Q: The target is peptide methionine sulfoxide reductase, with this sequence: MPGTMTAGGKTLPSIQATFEDALAKLPDGDIDGHFGNRPWGVTVKRSEDGKRIWLYGEELSGTDIVSFNLYRLAGPGPILKPCEMSSAKVIEFVLGFVPSTAKAASRP

The starting minibinder has this sequence: GLREELERKFLELVEVKGKSPERAKDYLIGEGIFDAQEINPDMSEEEYDRLEELLEPIMRELVEEYLARQ

Computed backbone of the complex, before any changes:
Amino acid sequence: MPGTMTAGGKTLPSIQATFEDALAKLPDGDIDGHFGNRPWGVTVKRSEDGKRIWLYGEELSGTDIVSFNLYRLAGPGPILKPCEMSSAKVIEFVLGFVPSTAKAASRP
Amino acid sequence: GLREELERKFLELVEVKGKSPERAKDYLIGEGIFDAQEINPDMSEEEYDRLEELLEPIMRELVEEYLARQ
């Protein structure tokens, strides 16, 4: 079910800001990287106005996934909608995912 | 229509990109909701939930049909 921007049912101001900052740094499109020292592939789409984001990620060496939409209604802060997983899982993924900065640019 | 477009994307994800049918389903539900919100940016939370409920059985049917043919 969709949920409000909270981590583990608590409001932690620095976690919300850190999550949004980390998410904002990810490029659109397909991104390779690591989470928990395991390889993951991530796809990000953003709306033109920047108010809506979809992220899908999959563990390349295993079976785990993350998936969520984030969107903003008038008034309250953003609404995080994980796909059948906890908000804590999604937040932890975004905070800990490390994109592979050399994968495309270093290929000869 | 909608089901035909989803089937085409599903087969590309599974057969070309190598996703499992279950991952392709989850991918396309999330992407489908995002794309629908591009068209209807005023979508309410209730409309969001209804769209998810619409997409889920379509994608489940595509997964089941694919697995039955394998």

A: All structures and binding effects discussed here are computed predictions, not measurements.

Q: The first round changes the binder by F34W. Is this variant predicted to bind the target more strongly?

A: No, it appears to bind far more weakly. F34, in the binder's second helix, rests against target strand residues K45, R46, R52, I53 and W54. With tryptophan, the binder has no reliable placement, perhaps because the larger ring does not fit. The starting design remains the template, the best design so far and the base for the next change.

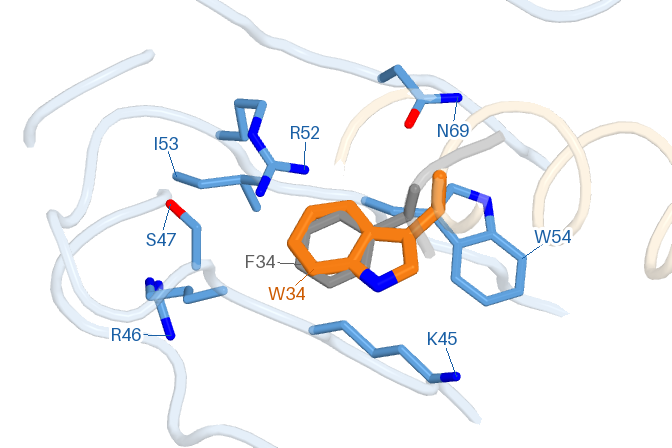
Binder change F34W, with the old side chain gray, the new one orange, and target residues including K45, R52 and W54 blue. Here and below, any dashes link polar atoms that lie close in one sampled model; only those that persist from model to model count as bonds in the text.

Q: Does E52Q leave predicted binding intact?

A: Yes, essentially untouched. Binder E52, in the third helix, has no persistent contact with the target, and glutamine only grazes target C83. The charge seems to matter little here, and the template keeps E52.

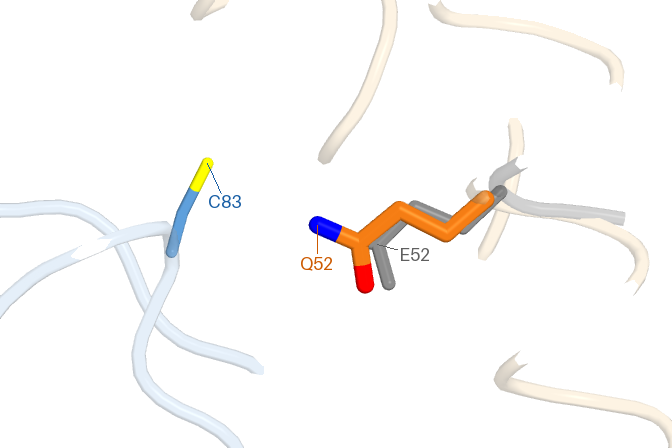
Binder change E52Q beside target C83.

Q: Is it correct to say that D35W is expected to outperform the template?

A: No, predicted performance is on par. Binder D35, in the second helix, forms a salt bridge with target K45, which tryptophan merely brushes. Elsewhere, binder Q37 gains packing against target Y71, while binder E31 loses its packing against K45. The bridge looks dispensable, but the change is not kept.

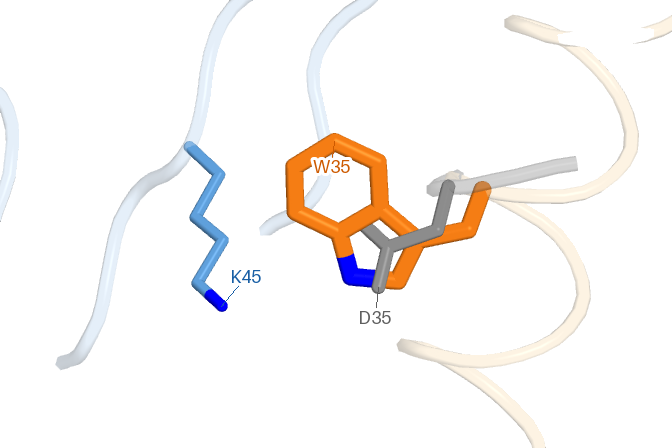
Binder change D35W beside target K45.

Q: How does F34I affect the binder's affinity?

A: Predicted affinity falls sharply, so F34 stays. Where phenylalanine lay against the target's strands, isoleucine yields no dependable bound arrangement. Hydrophobicity alone seems insufficient: a shorter, branched side chain probably cannot cover the same surface as a flat ring.

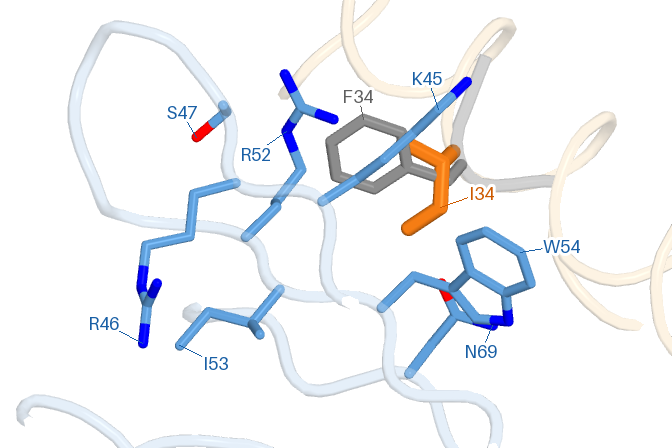
Binder change F34I laid onto the template's pose, with target K45, R52 and W54.

Q: Is the F34D variant predicted to bind more strongly?

A: No, it appears to bind far more weakly, and again the binder cannot be placed with confidence. Aspartate removes the ring and brings a charge that is probably costly to bury beside target W54, even with K45 and R52 nearby. The template is unchanged.

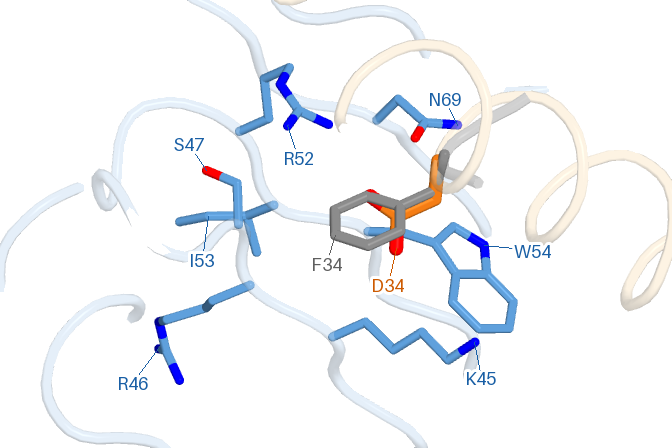
Binder change F34D laid onto the template's pose, with target K45, R52 and W54.

Q: Does D26Y leave binding intact?

A: Yes, and it greatly improves predicted binding. Binder D26, in the second helix, packs only against target I65. Tyrosine keeps that contact, extends across target loop residues C83, E84 and M85, and hydrogen-bonds to E84. The ring probably helps by covering surface that aspartate cannot reach, and removing a negative charge near E84 may also help. D26Y enters the template.

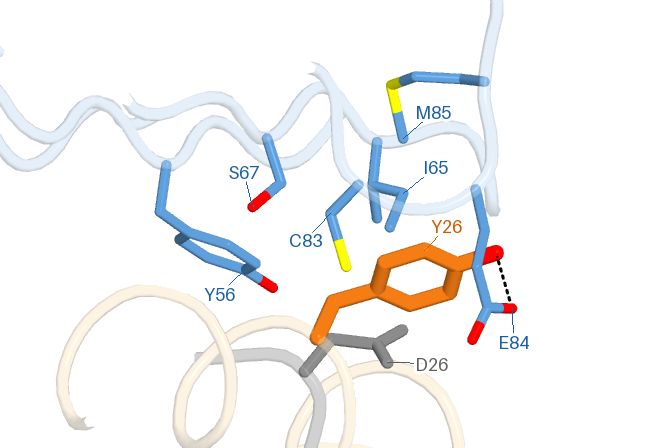
Binder change D26Y with target I65, C83, E84 and M85.

Q: Is it fair to say that R23K outperforms this new template?

A: Yes, it is predicted to bind better and is carried forward. Binder R23, in the second helix, lies against target E58, T63 and I65 and hydrogen-bonds to the backbone of E59, G62, T63 and D64. Lysine retains the packing and the bonds to E59 and G62, while binder E45 stops packing against target K81. Contacts are only lost, so they do not explain the gain; the smaller charged tip may fit the loop more comfortably.

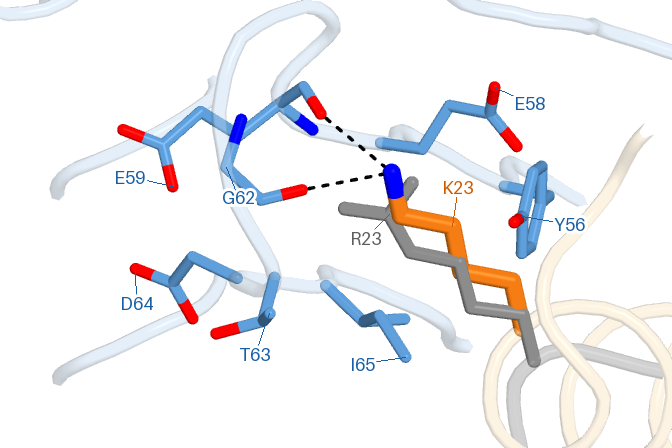
Binder change R23K with target E58, E59, G62, T63, D64 and I65.

Q: What is the effect of K23Y on affinity?

A: Modelled affinity drops steeply. Tyrosine gives up lysine's backbone hydrogen bonds and lies against target W54 and Y56 instead, and the binder shifts. Binder K19 loses its salt bridge to target E58, binder Y26 leaves target M85, and Y26 replaces binder Y27 against target Y56. This suggests that K23 helps hold the helix in position, and it stays.

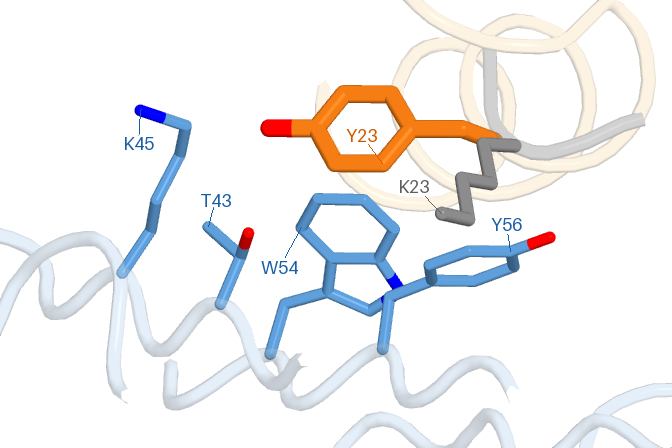
Binder change K23Y, with the old binder laid onto the new pose, near target W54 and Y56.

Q: Is the P57K variant predicted to bind more strongly?

A: Yes, it appears to, and it becomes the template. Neither proline nor lysine at this third-helix position makes lasting contact with the target. Elsewhere, binder Y26 gains packing against target Y56, and binder I33 takes over from binder Y48 in packing against target N69. Proline disrupts helical hydrogen bonding, so the benefit may come indirectly from a more regular helix.

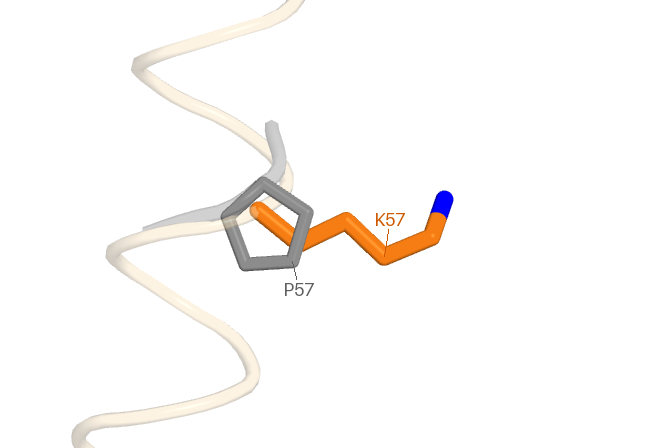
Binder change P57K, with no target residue near enough to draw.

Q: Does Q37W leave binding intact in the next round?

A: No, it impairs predicted binding and is dropped. At this second-helix position, both glutamine and tryptophan sit against target R52 and Y71. However, binder Y26 loses contact with target Y56, and binder Y27 with target T43. The bulky ring may nudge the helix without finding any new partner.

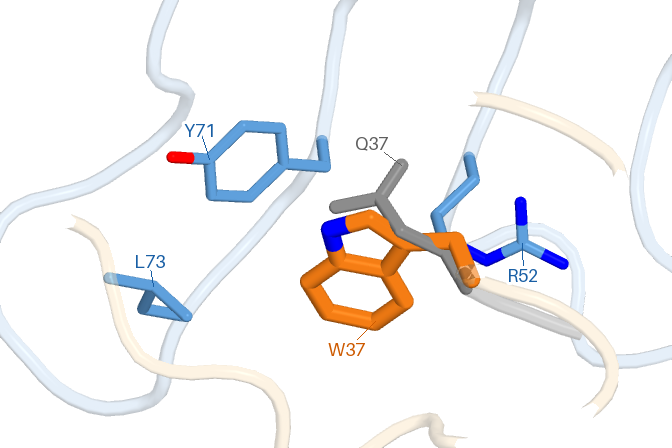
Binder change Q37W with target R52, Y71 and L73.

Q: Is it correct to say that Y27F outperforms the template?

A: No, computed binding is on par, and Y27 stays. Either ring, projecting from the binder's second helix, rests on target T43, W54 and Y56. The hydroxyl therefore seems to contribute little on this largely aromatic patch.

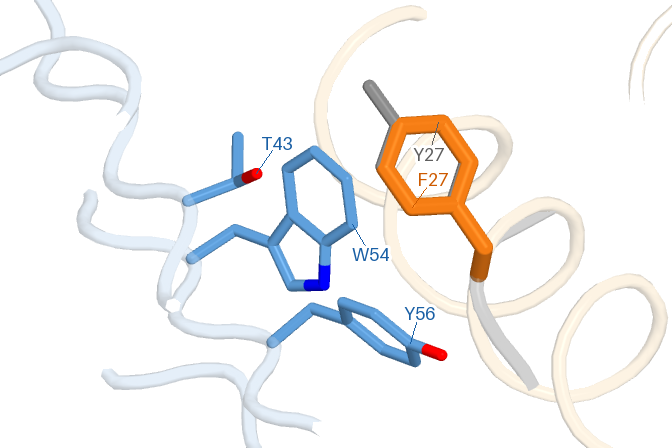
Binder change Y27F with target T43, W54 and Y56.

Q: How does Y26F affect affinity?

A: There is no discernible effect on predicted affinity. Phenylalanine loses the hydrogen bond to target E84 but still covers Y56, I65, C83, E84 and M85. That points to ring packing as more important than the hydrogen bond. The template keeps Y26.

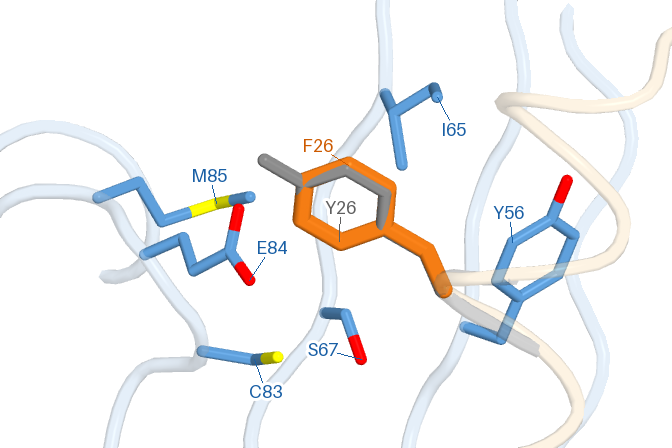
Binder change Y26F with target Y56, I65, C83, E84 and M85.

Q: Is the K25R variant predicted to bind more strongly?

A: No, it appears comparable and is not adopted. Binder K25, in the second helix, only just reaches target E84, whereas arginine forms a salt bridge with it. Binder E56 meanwhile stops packing against E84. The effects may cancel, or the new bridge may be worth little in competition with water.

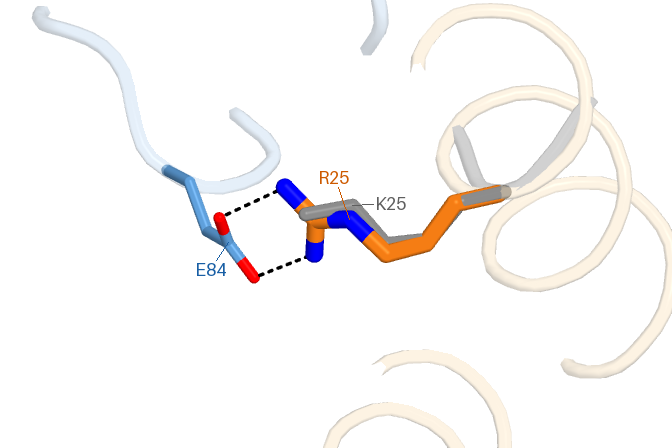
Binder change K25R beside target E84.

Q: Does K23V leave binding intact?

A: No, predicted binding is severely impaired. Valine touches target I65 but loses E58, T63 and the backbone bonds to E59 and G62, presumably because it is short and its side chain cannot donate hydrogen bonds. Binder Y26 and Y27 also part from target Y56 and T43, respectively, and the backbone of binder G30 loses its hydrogen bond to target N69. K23 stays.

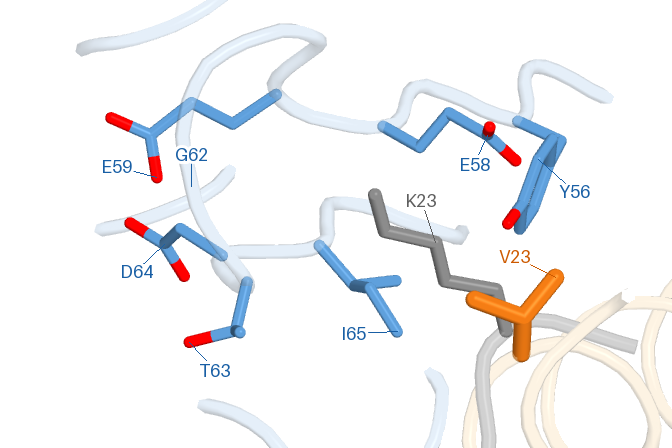
Binder change K23V with target E58, E59, G62, T63 and I65.

Q: Would it be accurate to say that Y26Q outperforms the template?

A: No, it is predicted to underperform, so Y26 remains. Glutamine keeps the contact with target I65 and the hydrogen bond to E84, but no longer packs against Y56, C83, E84 or M85. The bond from binder G30 to target N69 also goes. Together with Y26F, this suggests that the hydrogen bond cannot substitute for a broad aromatic face.

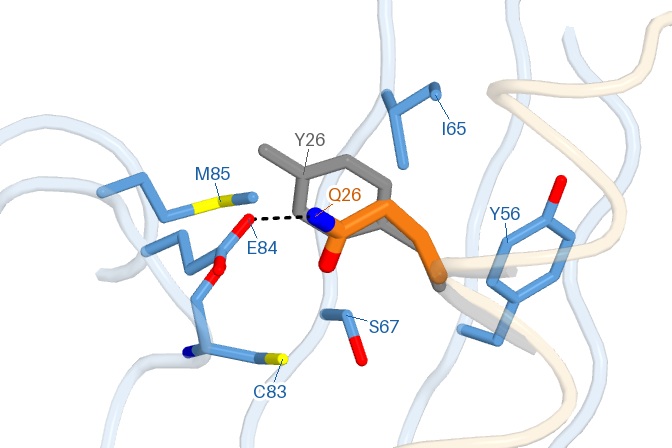
Binder change Y26Q with target Y56, I65, C83, E84 and M85.

Q: What does I33R do to affinity?

A: Predicted affinity decreases, and I33 is retained. This second-helix isoleucine lies against target N69. Arginine keeps that contact and adds hydrogen bonds to N69 and the backbone of target K81. Binder D35 gains a salt bridge to target K45, while binder E56 loses packing against target E84. The added bonds do not account for a decline; partly burying a large charged group may cost more than they return.

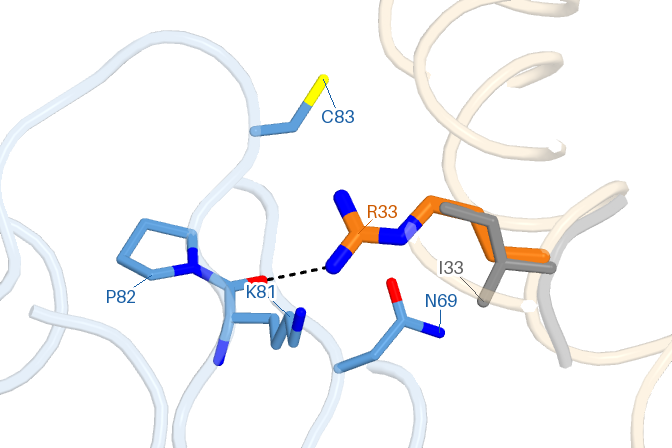
Binder change I33R with target N69, K81, P82 and C83.

Q: Is the Y27M variant predicted to bind more strongly?

A: No, it appears to bind more weakly. Tyrosine spans target T43, W54 and Y56, whereas methionine reaches only Y56. Binder K23 also loses packing against target T63, although binder D35 gains a bridge to target K45. Since phenylalanine is tolerated, this patch seems to prefer a flat ring to a flexible chain. The template keeps Y27.

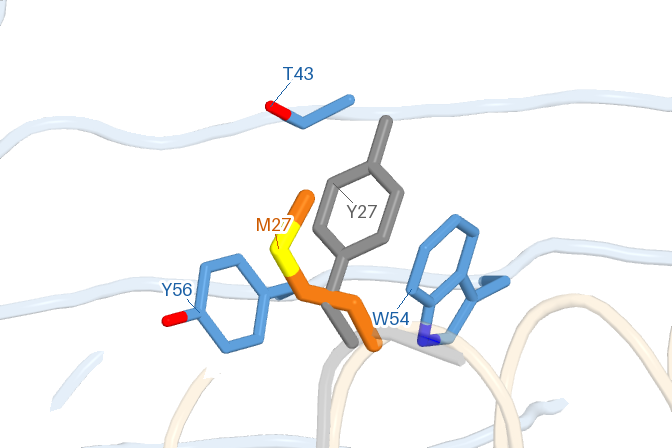
Binder change Y27M with target T43, W54 and Y56.

Q: Does E38Q leave binding intact?

A: Yes, predicted binding is essentially untouched. Binder E38, in the second helix, contacts target S47 and forms a salt bridge with R52, while glutamine only skims both. Binder Y27 also loses contact with target T43. Neither the bridge nor that contact seems essential, and the template stays as it is.

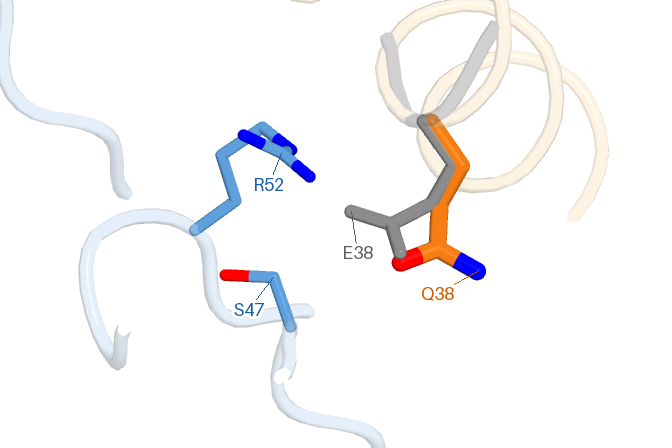
Binder change E38Q with target S47 and R52.

Q: Is it correct to say that K19R outperforms the template?

A: No, it is expected to bind less well and is set aside. Binder K19, in a loop, forms a salt bridge with target E58. Arginine keeps the bridge and adds packing there. Binder Y48 gains packing against target N69, and binder Y27 loses target T43. That same loss is tolerated with E38Q, so the contacts offer no clear explanation.

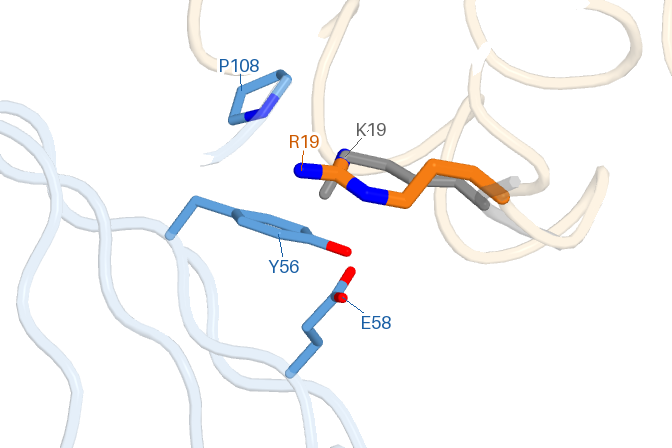
Binder change K19R with target Y56, E58 and P108.

Q: Which design is best overall?

A: The template carrying D26Y, R23K and P57K is predicted to bind far better than the start, with a confidently modelled interface. Its sequence is: GLREELERKFLELVEVKGKSPEKAKYYLIGEGIFDAQEINPDMSEEEYDRLEELLEKIMRELVEEYLARQ

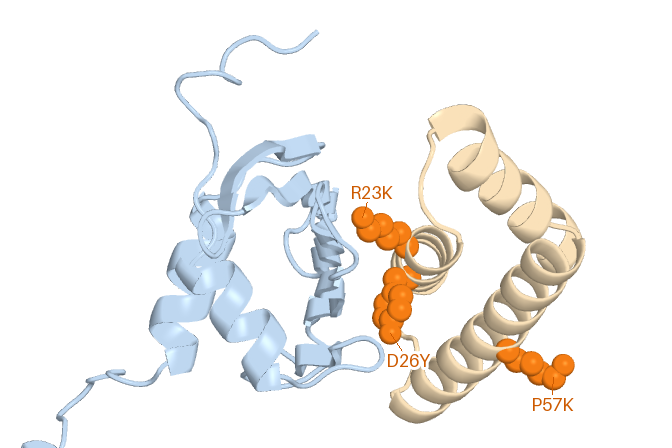
The final complex, with the target pale blue, the binder pale orange, and side chains that differ from the start as orange spheres.

Q: What does this target want from a binder?

A: The predictions favor a helix that lays aromatic rings against the target's strands and neighboring loops. Binder position 34 favors phenylalanine against target K45, R52 and W54. Tyrosine or phenylalanine suits both position 26, over target Y56, I65 and C83 to M85, and position 27, over target T43, W54 and Y56. Position 23 favors a long, positive hydrogen-bond donor reaching the backbone of target E59 and G62, with lysine ahead of arginine.

Around that core, the predictions favor lysine over arginine at binder position 19, opposite target E58, and lysine over proline at 57, away from the interface. Binder Y48 and D49 meet target K81, and binder E31 and R60 pair with target K45 and E84, respectively, though their importance is untested. Removing a salt bridge at binder position 35 or 38, or adding one at 25, makes little predicted difference.

The choices the predictions disfavor in the binder are tryptophan, isoleucine or aspartate at 34, tyrosine or valine at 23, loss of the ring at 26 or 27, arginine at 33 and tryptophan at 37.